The target was a polymerase beta nucleotidyltransferase domain-containing protein from the Microgenomates group.

Target sequence: MLDFKISQLLGRIVYKYLPKDSYNAFVFGSRATGKNRKFSDLDLGIKGPKPLTPKEYILIKNDLDDSDIPYRVDLVDFAKVNNKFKQILNSSIIKI

Starting antibody Fv, numbered sequentially along each chain: VH: QVQLQESGPGLVKPSQTLSLTCSFSGFSSSFSRRNFGWIRQPSGKGLEWLAYINRDGDKYYNPSLKSRLTISKDTSKNQVSLKITSVTAADTAVYFCARAHSRDFKYWGQGTLVTVSS VL: DIQMTQSTSSLSASVGDRVTITCRASQRIDEALAWYQQKPGKAVKLLIYYANVLQSGVPSRFSGSGSGTDYTLTISSLQQEDFATYFCQQYYSNPSTFGQGTKLEIK

The structures and binding outcomes described here were all predicted by computer, not measured.

## Mutant 1: VH R55D

VH R55, in CDR-H2, formed a salt bridge with target D65 but also sat near the positive charge of target R72. Introduced into the starting sequence, R55D produced a loss in predicted binding, and the mutant had no reliable pose. Aspartate might have suited R72, but it probably turned the attraction to D65 into repulsion. The starting design remained the parent sequence.

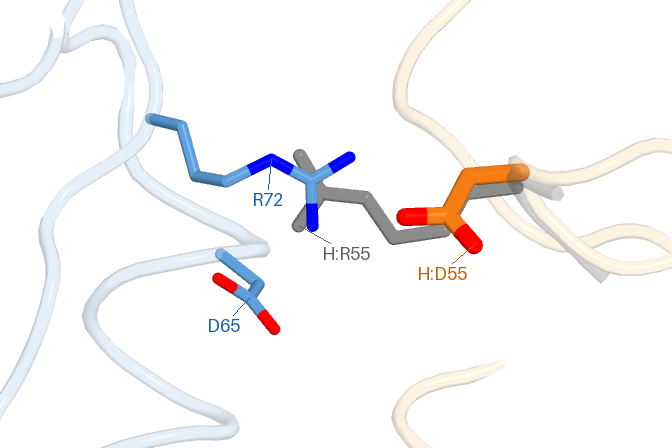
VH R55D laid onto the parent's pose, with the old side chain in gray, the new one in orange, and target D65 and R72 in blue. Dashes in these pictures mark polar contacts in a single prediction; the text counts only contacts that most of the models share.

## Mutant 2: VH A100L and S102H

In CDR-H3, VH A100 only grazed target D66, and VH S102 did the same with target N62. Together, A100L and S102H seemed to enhance predicted affinity, and both entered the parent sequence.

The leucine stayed at the fringe of D66, while the histidine settled against N62. That packing may have helped, though neither mutation was tried alone. The gain came even as VH R55 lost its salt bridge with target D65.

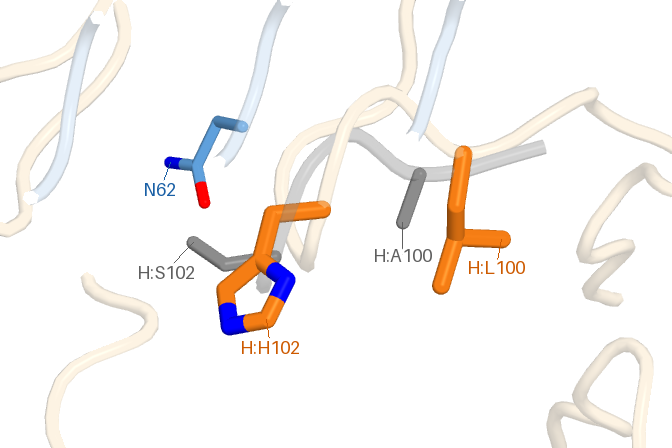
VH A100L and S102H, shown with target N62.

## Mutant 3: VH D56M

VH D56, in CDR-H2, made a salt bridge with target R72. The modelled affinity conferred by D56M trailed that of the parent sequence by a wide margin, and the mutation was dropped.

The mutant could not be placed on the target with confidence. Methionine has no charge to offer an arginine, so the missing salt bridge was the likely cause.

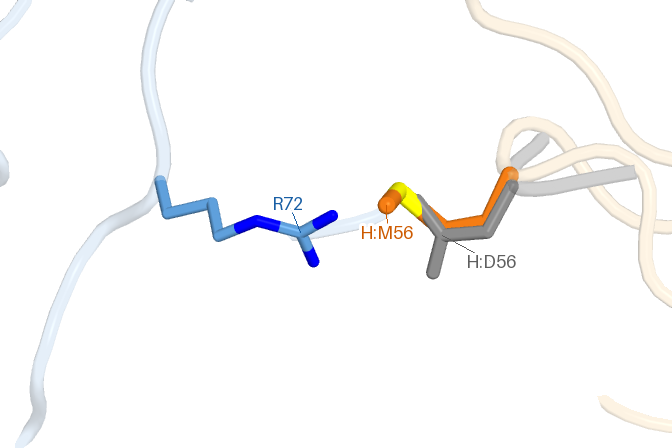
VH D56M overlaid on the parent's pose, with target R72.

## Mutant 4: VH R34K

From CDR-H1, VH R34 hydrogen-bonded to the backbone of target D66 and S67 and formed a salt bridge with target D68. What R34K did to predicted binding was leave it about as it was, so the parent sequence stood.

Lysine kept the backbone bonds but missed D68, while the bridge from VH R55 to target D65 returned. Another long, positive hydrogen-bond donor could apparently do most of the arginine's job.

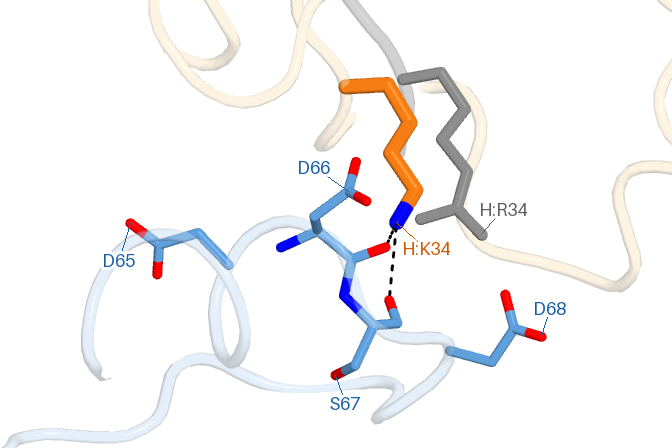
VH R34K beside target D65, D66, S67 and D68.

## Mutant 5: VH R33P

VH R33, also in CDR-H1, rested against target D68 and P70 and paired its charge with D68. When the binder took on R33P, its computed engagement with the target was severely impaired, and the arginine was retained.

No dependable pose emerged. Proline removes both the charge and the reach of arginine, and it also constrains the backbone, so lost contacts, a distorted loop or both could have been responsible.

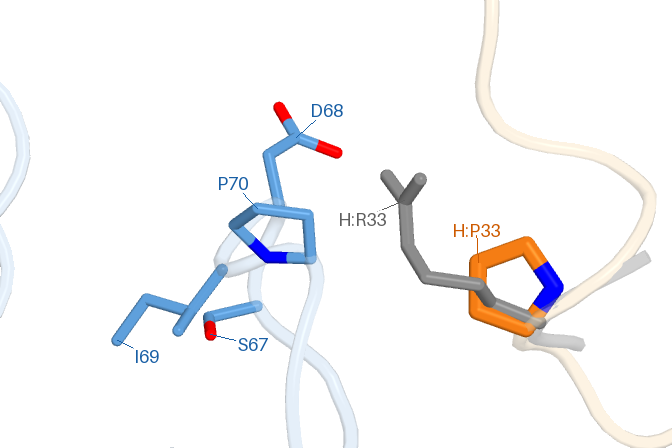
VH R33P laid onto the parent's pose, with target S67, D68, I69 and P70.

## Mutant 6: VH S29G and H102A

VH S29, in CDR-H1, had no lasting contact with the target, whereas VH H102 lay against target N62. Applied together, S29G and H102A were predicted to be roughly neutral for binding, and neither was carried forward.

Glycine made no consistent contact either, and alanine still packed against N62. This suggested that the histidine ring was dispensable, although the two mutations could have offset each other.

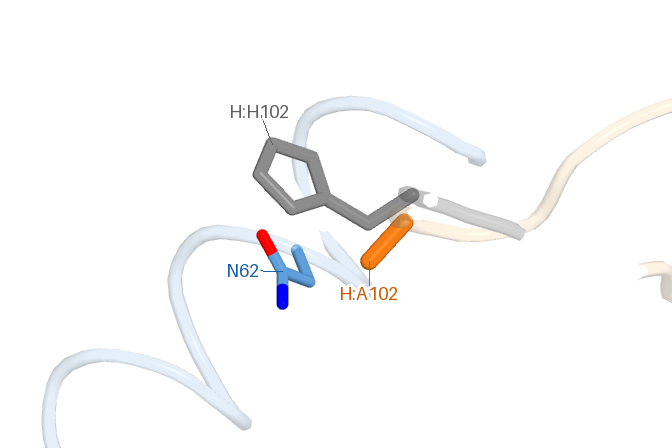
VH H102A next to target N62.

## Mutant 7: VH R34N and K106H

VH R34 held the backbone of target D66 and S67 and the charge of D68, while VH K106, in CDR-H3, formed a salt bridge with target D66. Introduced into the parent sequence, R34N and K106H produced a large loss in predicted binding and were discarded.

The mutant's position on the target was uncertain. Asparagine is short and neutral, and histidine is mostly uncharged at neutral pH, so the pair probably stripped away positive charge that this acidic patch favored. Their separate effects could not be told apart.

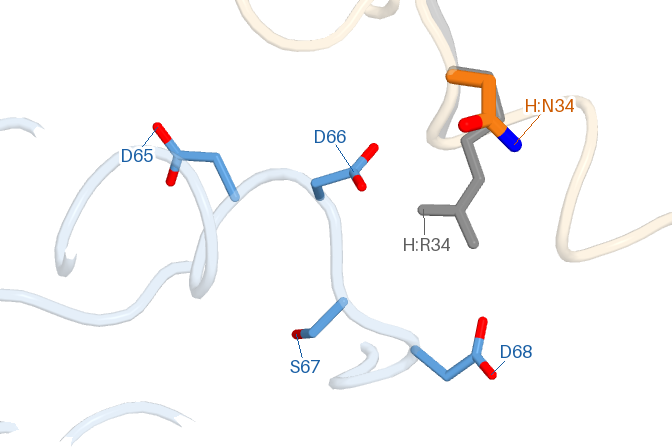
VH R34N overlaid on the parent's pose, with target D65, D66, S67 and D68.

## Mutant 8: VH S29F

This mutation put a large aromatic ring at VH 29, where serine had no regular partner on the target. S29F seemed to leave modelled affinity intact, and the parent sequence was unchanged.

Phenylalanine found no stable contact either. Since serine, glycine and phenylalanine behaved alike, the position probably lay outside the working interface.

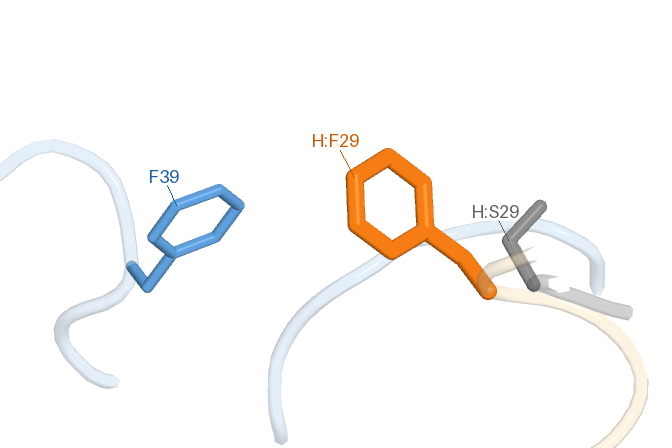
VH S29F, shown with target F39.

## Mutant 9: VH H101K

VH H101, in CDR-H3, leaned against target D66. The predicted affinity conferred by H101K exceeded that of the parent sequence, and this mutant became the new parent.

Lysine preserved the packing against D66 and added a salt bridge with target D63. Its length and positive charge likely let it take up another acidic side chain on the same helix. As the only mutation, it could be credited with the gain.

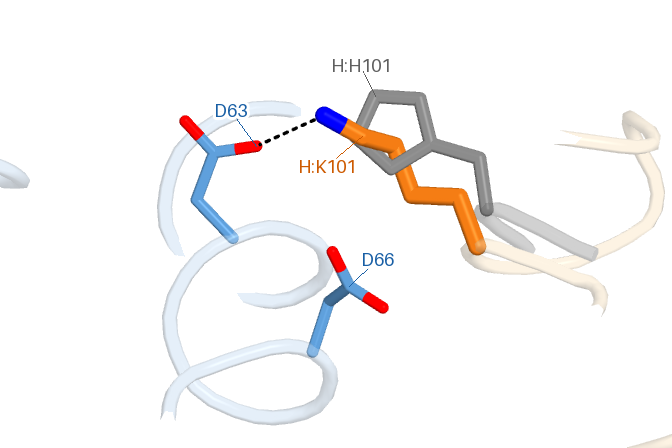
VH H101K with target D63 and D66.

## Mutant 10: VH R34P and D56S

VH R34 still gripped the target from D66 to D68, and VH D56 still paired with target R72. What R34P and D56S did to computed binding was weaken it sharply, and neither was kept.

There was no trustworthy pose from which to read new contacts. Proline cannot donate the arginine's hydrogen bonds, and serine lacks the aspartate's charge. Either could explain the loss, in keeping with the earlier mutants that removed charge at these positions.

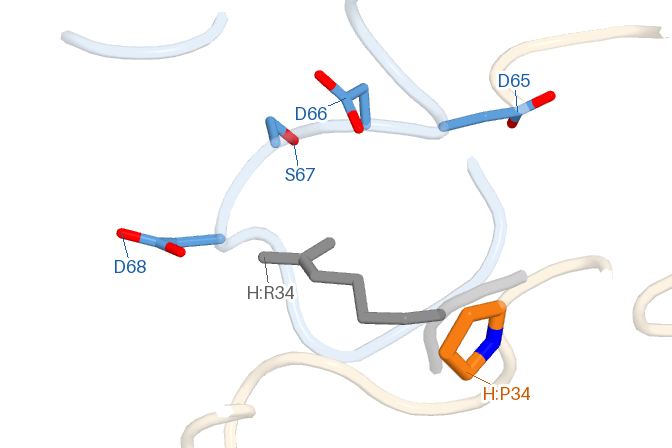
VH R34P near target D65, D66, S67 and D68.

## Mutant 11: VH R34K alongside K101

R34K came up again, now in a parent carrying VH K101, where VH R34 made the same backbone bonds and the same bridge to target D68. When the binder took on the mutation, its predicted engagement was preserved, and the parent sequence kept its arginine.

This time lysine reproduced both the bonds to target D66 and S67 and the salt bridge. VH R55 also ceased to sit close to target R72, with no evident benefit. Charge and reach again appeared to matter more at VH 34 than arginine's exact shape.

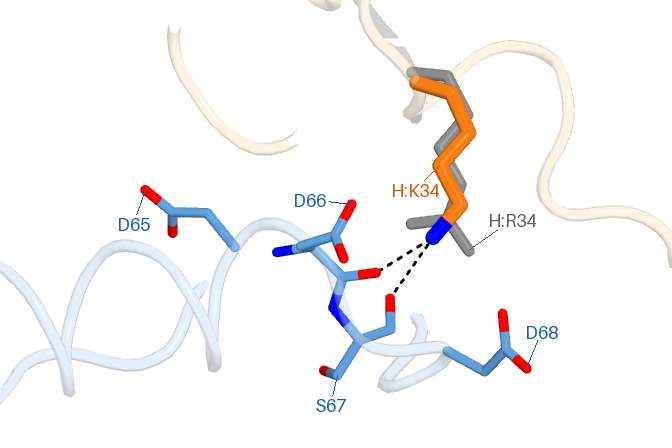
VH R34K with target D65, D66, S67 and D68.

## Mutant 12: VH H102G

VH H102 packed against target N62, and this mutation removed its side chain entirely. Applied to this binder, H102G was predicted to be beneficial for binding, and it joined the parent sequence.

Glycine hardly reached N62, but neighboring VH K101 now packed against that residue. The extra room or backbone freedom may have let CDR-H3 settle more favorably. Alanine had brought no gain here, albeit alongside another mutation, which hinted that glycine offered something beyond being small.

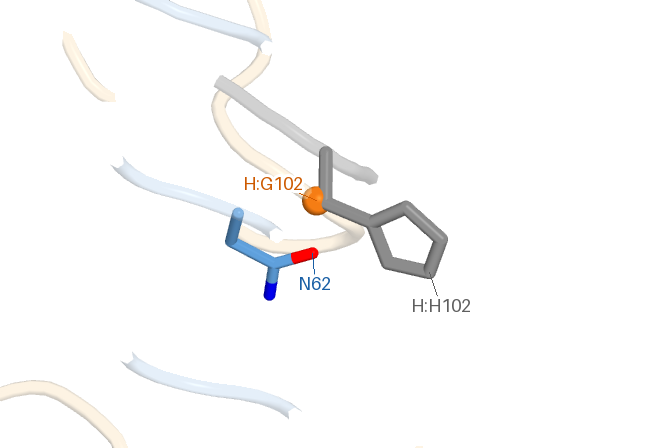
VH H102G beside target N62.

## Mutant 13: VL E31Q

VL E31, in CDR-L1, formed a salt bridge with target K55. Introduced into the parent sequence, E31Q produced essentially no net change in predicted binding and was not adopted.

Glutamine, similar in size but neutral, made a hydrogen bond to K55 instead. A polar partner appeared to be enough for this lysine, even without a full charge.

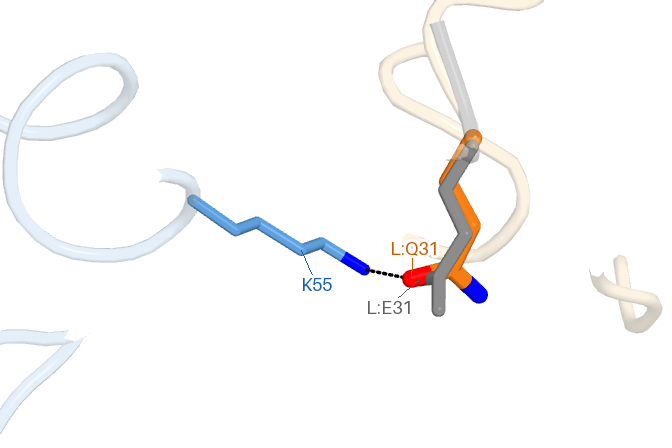
VL E31Q next to target K55.

## Mutant 14: VH R55T

By this point VH R55 lay against target R72 despite their like charges, with no bridge to target D65. R55T seemed to diminish modelled affinity, so the arginine stayed.

Threonine made no persistent contact with the target. In addition, VH D56 lost its salt bridge with target R72, and VH R34 lost its bond to the backbone of target S67. Arginines can stack on each other, and the long side chain may have helped hold its neighbors in place. That would also fit the earlier loss with the short aspartate.

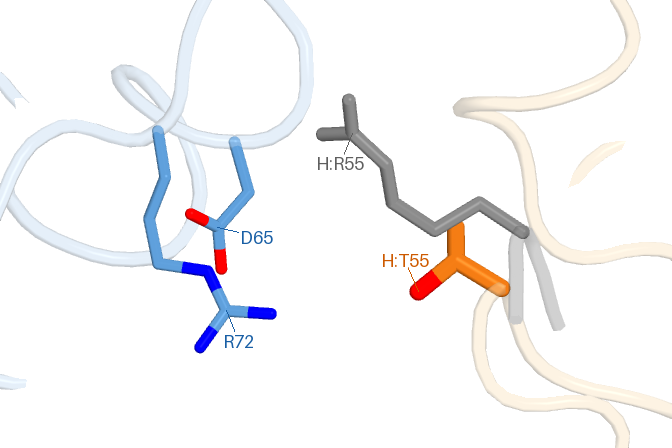
VH R55T with target D65 and R72.

## Mutant 15: VH R99N and VL E31W

VH R99, in CDR-H3, made a salt bridge with target D66, as VL E31 did with target K55. The computed affinity conferred by R99N and E31W fell far behind that of the parent sequence, and both were dropped.

The mutant had no well-defined pose. Because VL 31 had already tolerated losing its charge, the likelier causes were the missing positive charge at VH 99, the bulk of tryptophan, or both.

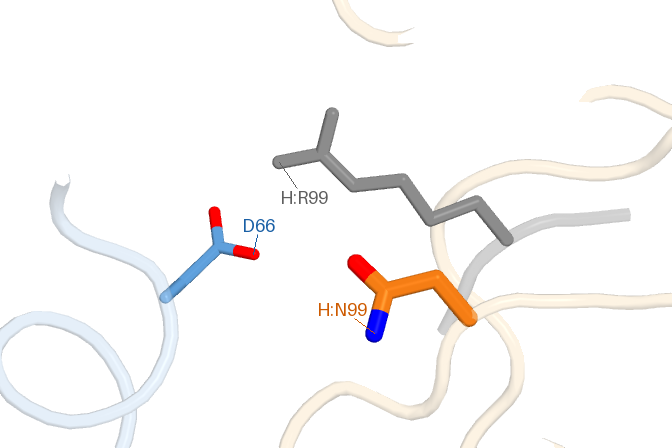
VH R99N beside target D66.

## Mutant 16: VH K101H

VH K101 packed against target N62 and D66 and bridged to D63, though it also sat near the positive target K16. K101H restored the original histidine, and its predicted effect was to leave binding much as it was. The parent sequence kept lysine.

Histidine maintained the packing and now hydrogen-bonded to D63, which it had not done before. With glycine at VH 102, either side chain could apparently reach that aspartate, and histidine may also have avoided repulsion from K16. Lysine's earlier advantage thus seemed to depend on the surrounding loop.

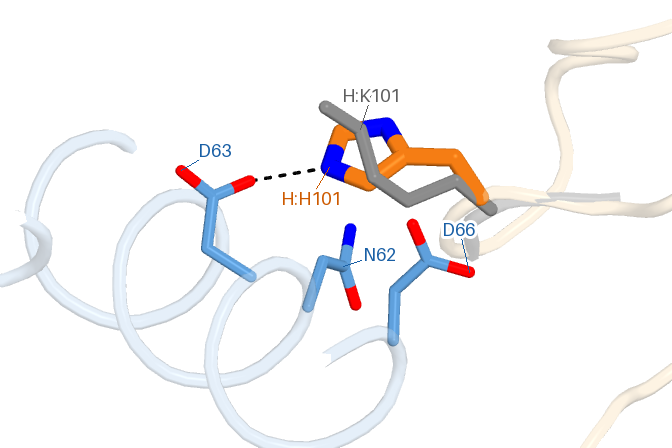
VH K101H with target N62, D63 and D66.

## The final design

The best design was mutant 12, which carried VH A100L, H101K and S102G relative to the start. Its predicted binding was far better than that of the starting antibody, and its interface was modelled with moderate confidence.

Final sequence: VH: QVQLQESGPGLVKPSQTLSLTCSFSGFSSSFSRRNFGWIRQPSGKGLEWLAYINRDGDKYYNPSLKSRLTISKDTSKNQVSLKITSVTAADTAVYFCARLKGRDFKYWGQGTLVTVSS VL: DIQMTQSTSSLSASVGDRVTITCRASQRIDEALAWYQQKPGKAVKLLIYYANVLQSGVPSRFSGSGSGTDYTLTISSLQQEDFATYFCQQYYSNPSTFGQGTKLEIK

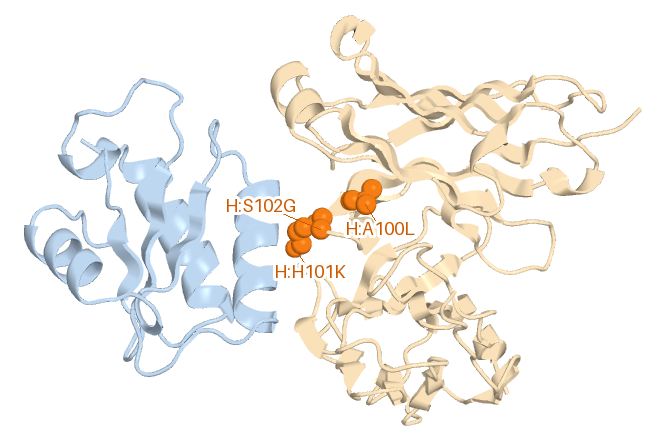
The final complex, with the target in pale blue, the binder in pale orange, and side chains that differ from the start as orange spheres.

## What this target wants from a binder

Above all, the predictions favored long, positive side chains facing target D63, D66 and D68. VH R33 and R34 paired with D68, and VH R99 and K106 with D66. At VH 34, either arginine or lysine could also bond to the target backbone. VH 101 did best with a side chain that reached target D63, and glycine was favored beside it at VH 102. The contribution of VH L100 was never isolated.

Around target R72, the preferred combination was an acidic VH D56 next to VH R55, despite the apparent charge clash. On the other chain, VL 31 accepted glutamate or glutamine opposite target K55. VL Y49, Y50, N52 and V53 supplied packing and hydrogen bonds around target K16, Y17, K55, I58 and L59, but were never varied.

The changes to avoid, by these predictions, were short side chains at VH 55, prolines at the CDR-H1 contacts, and neutral replacements for the VH residues paired with target D66, D68 and R72, although several of these were tried only in double mutants. Tryptophan at VL 31 remained suspect, and neither shrinking nor enlarging VH 29 brought an evident gain.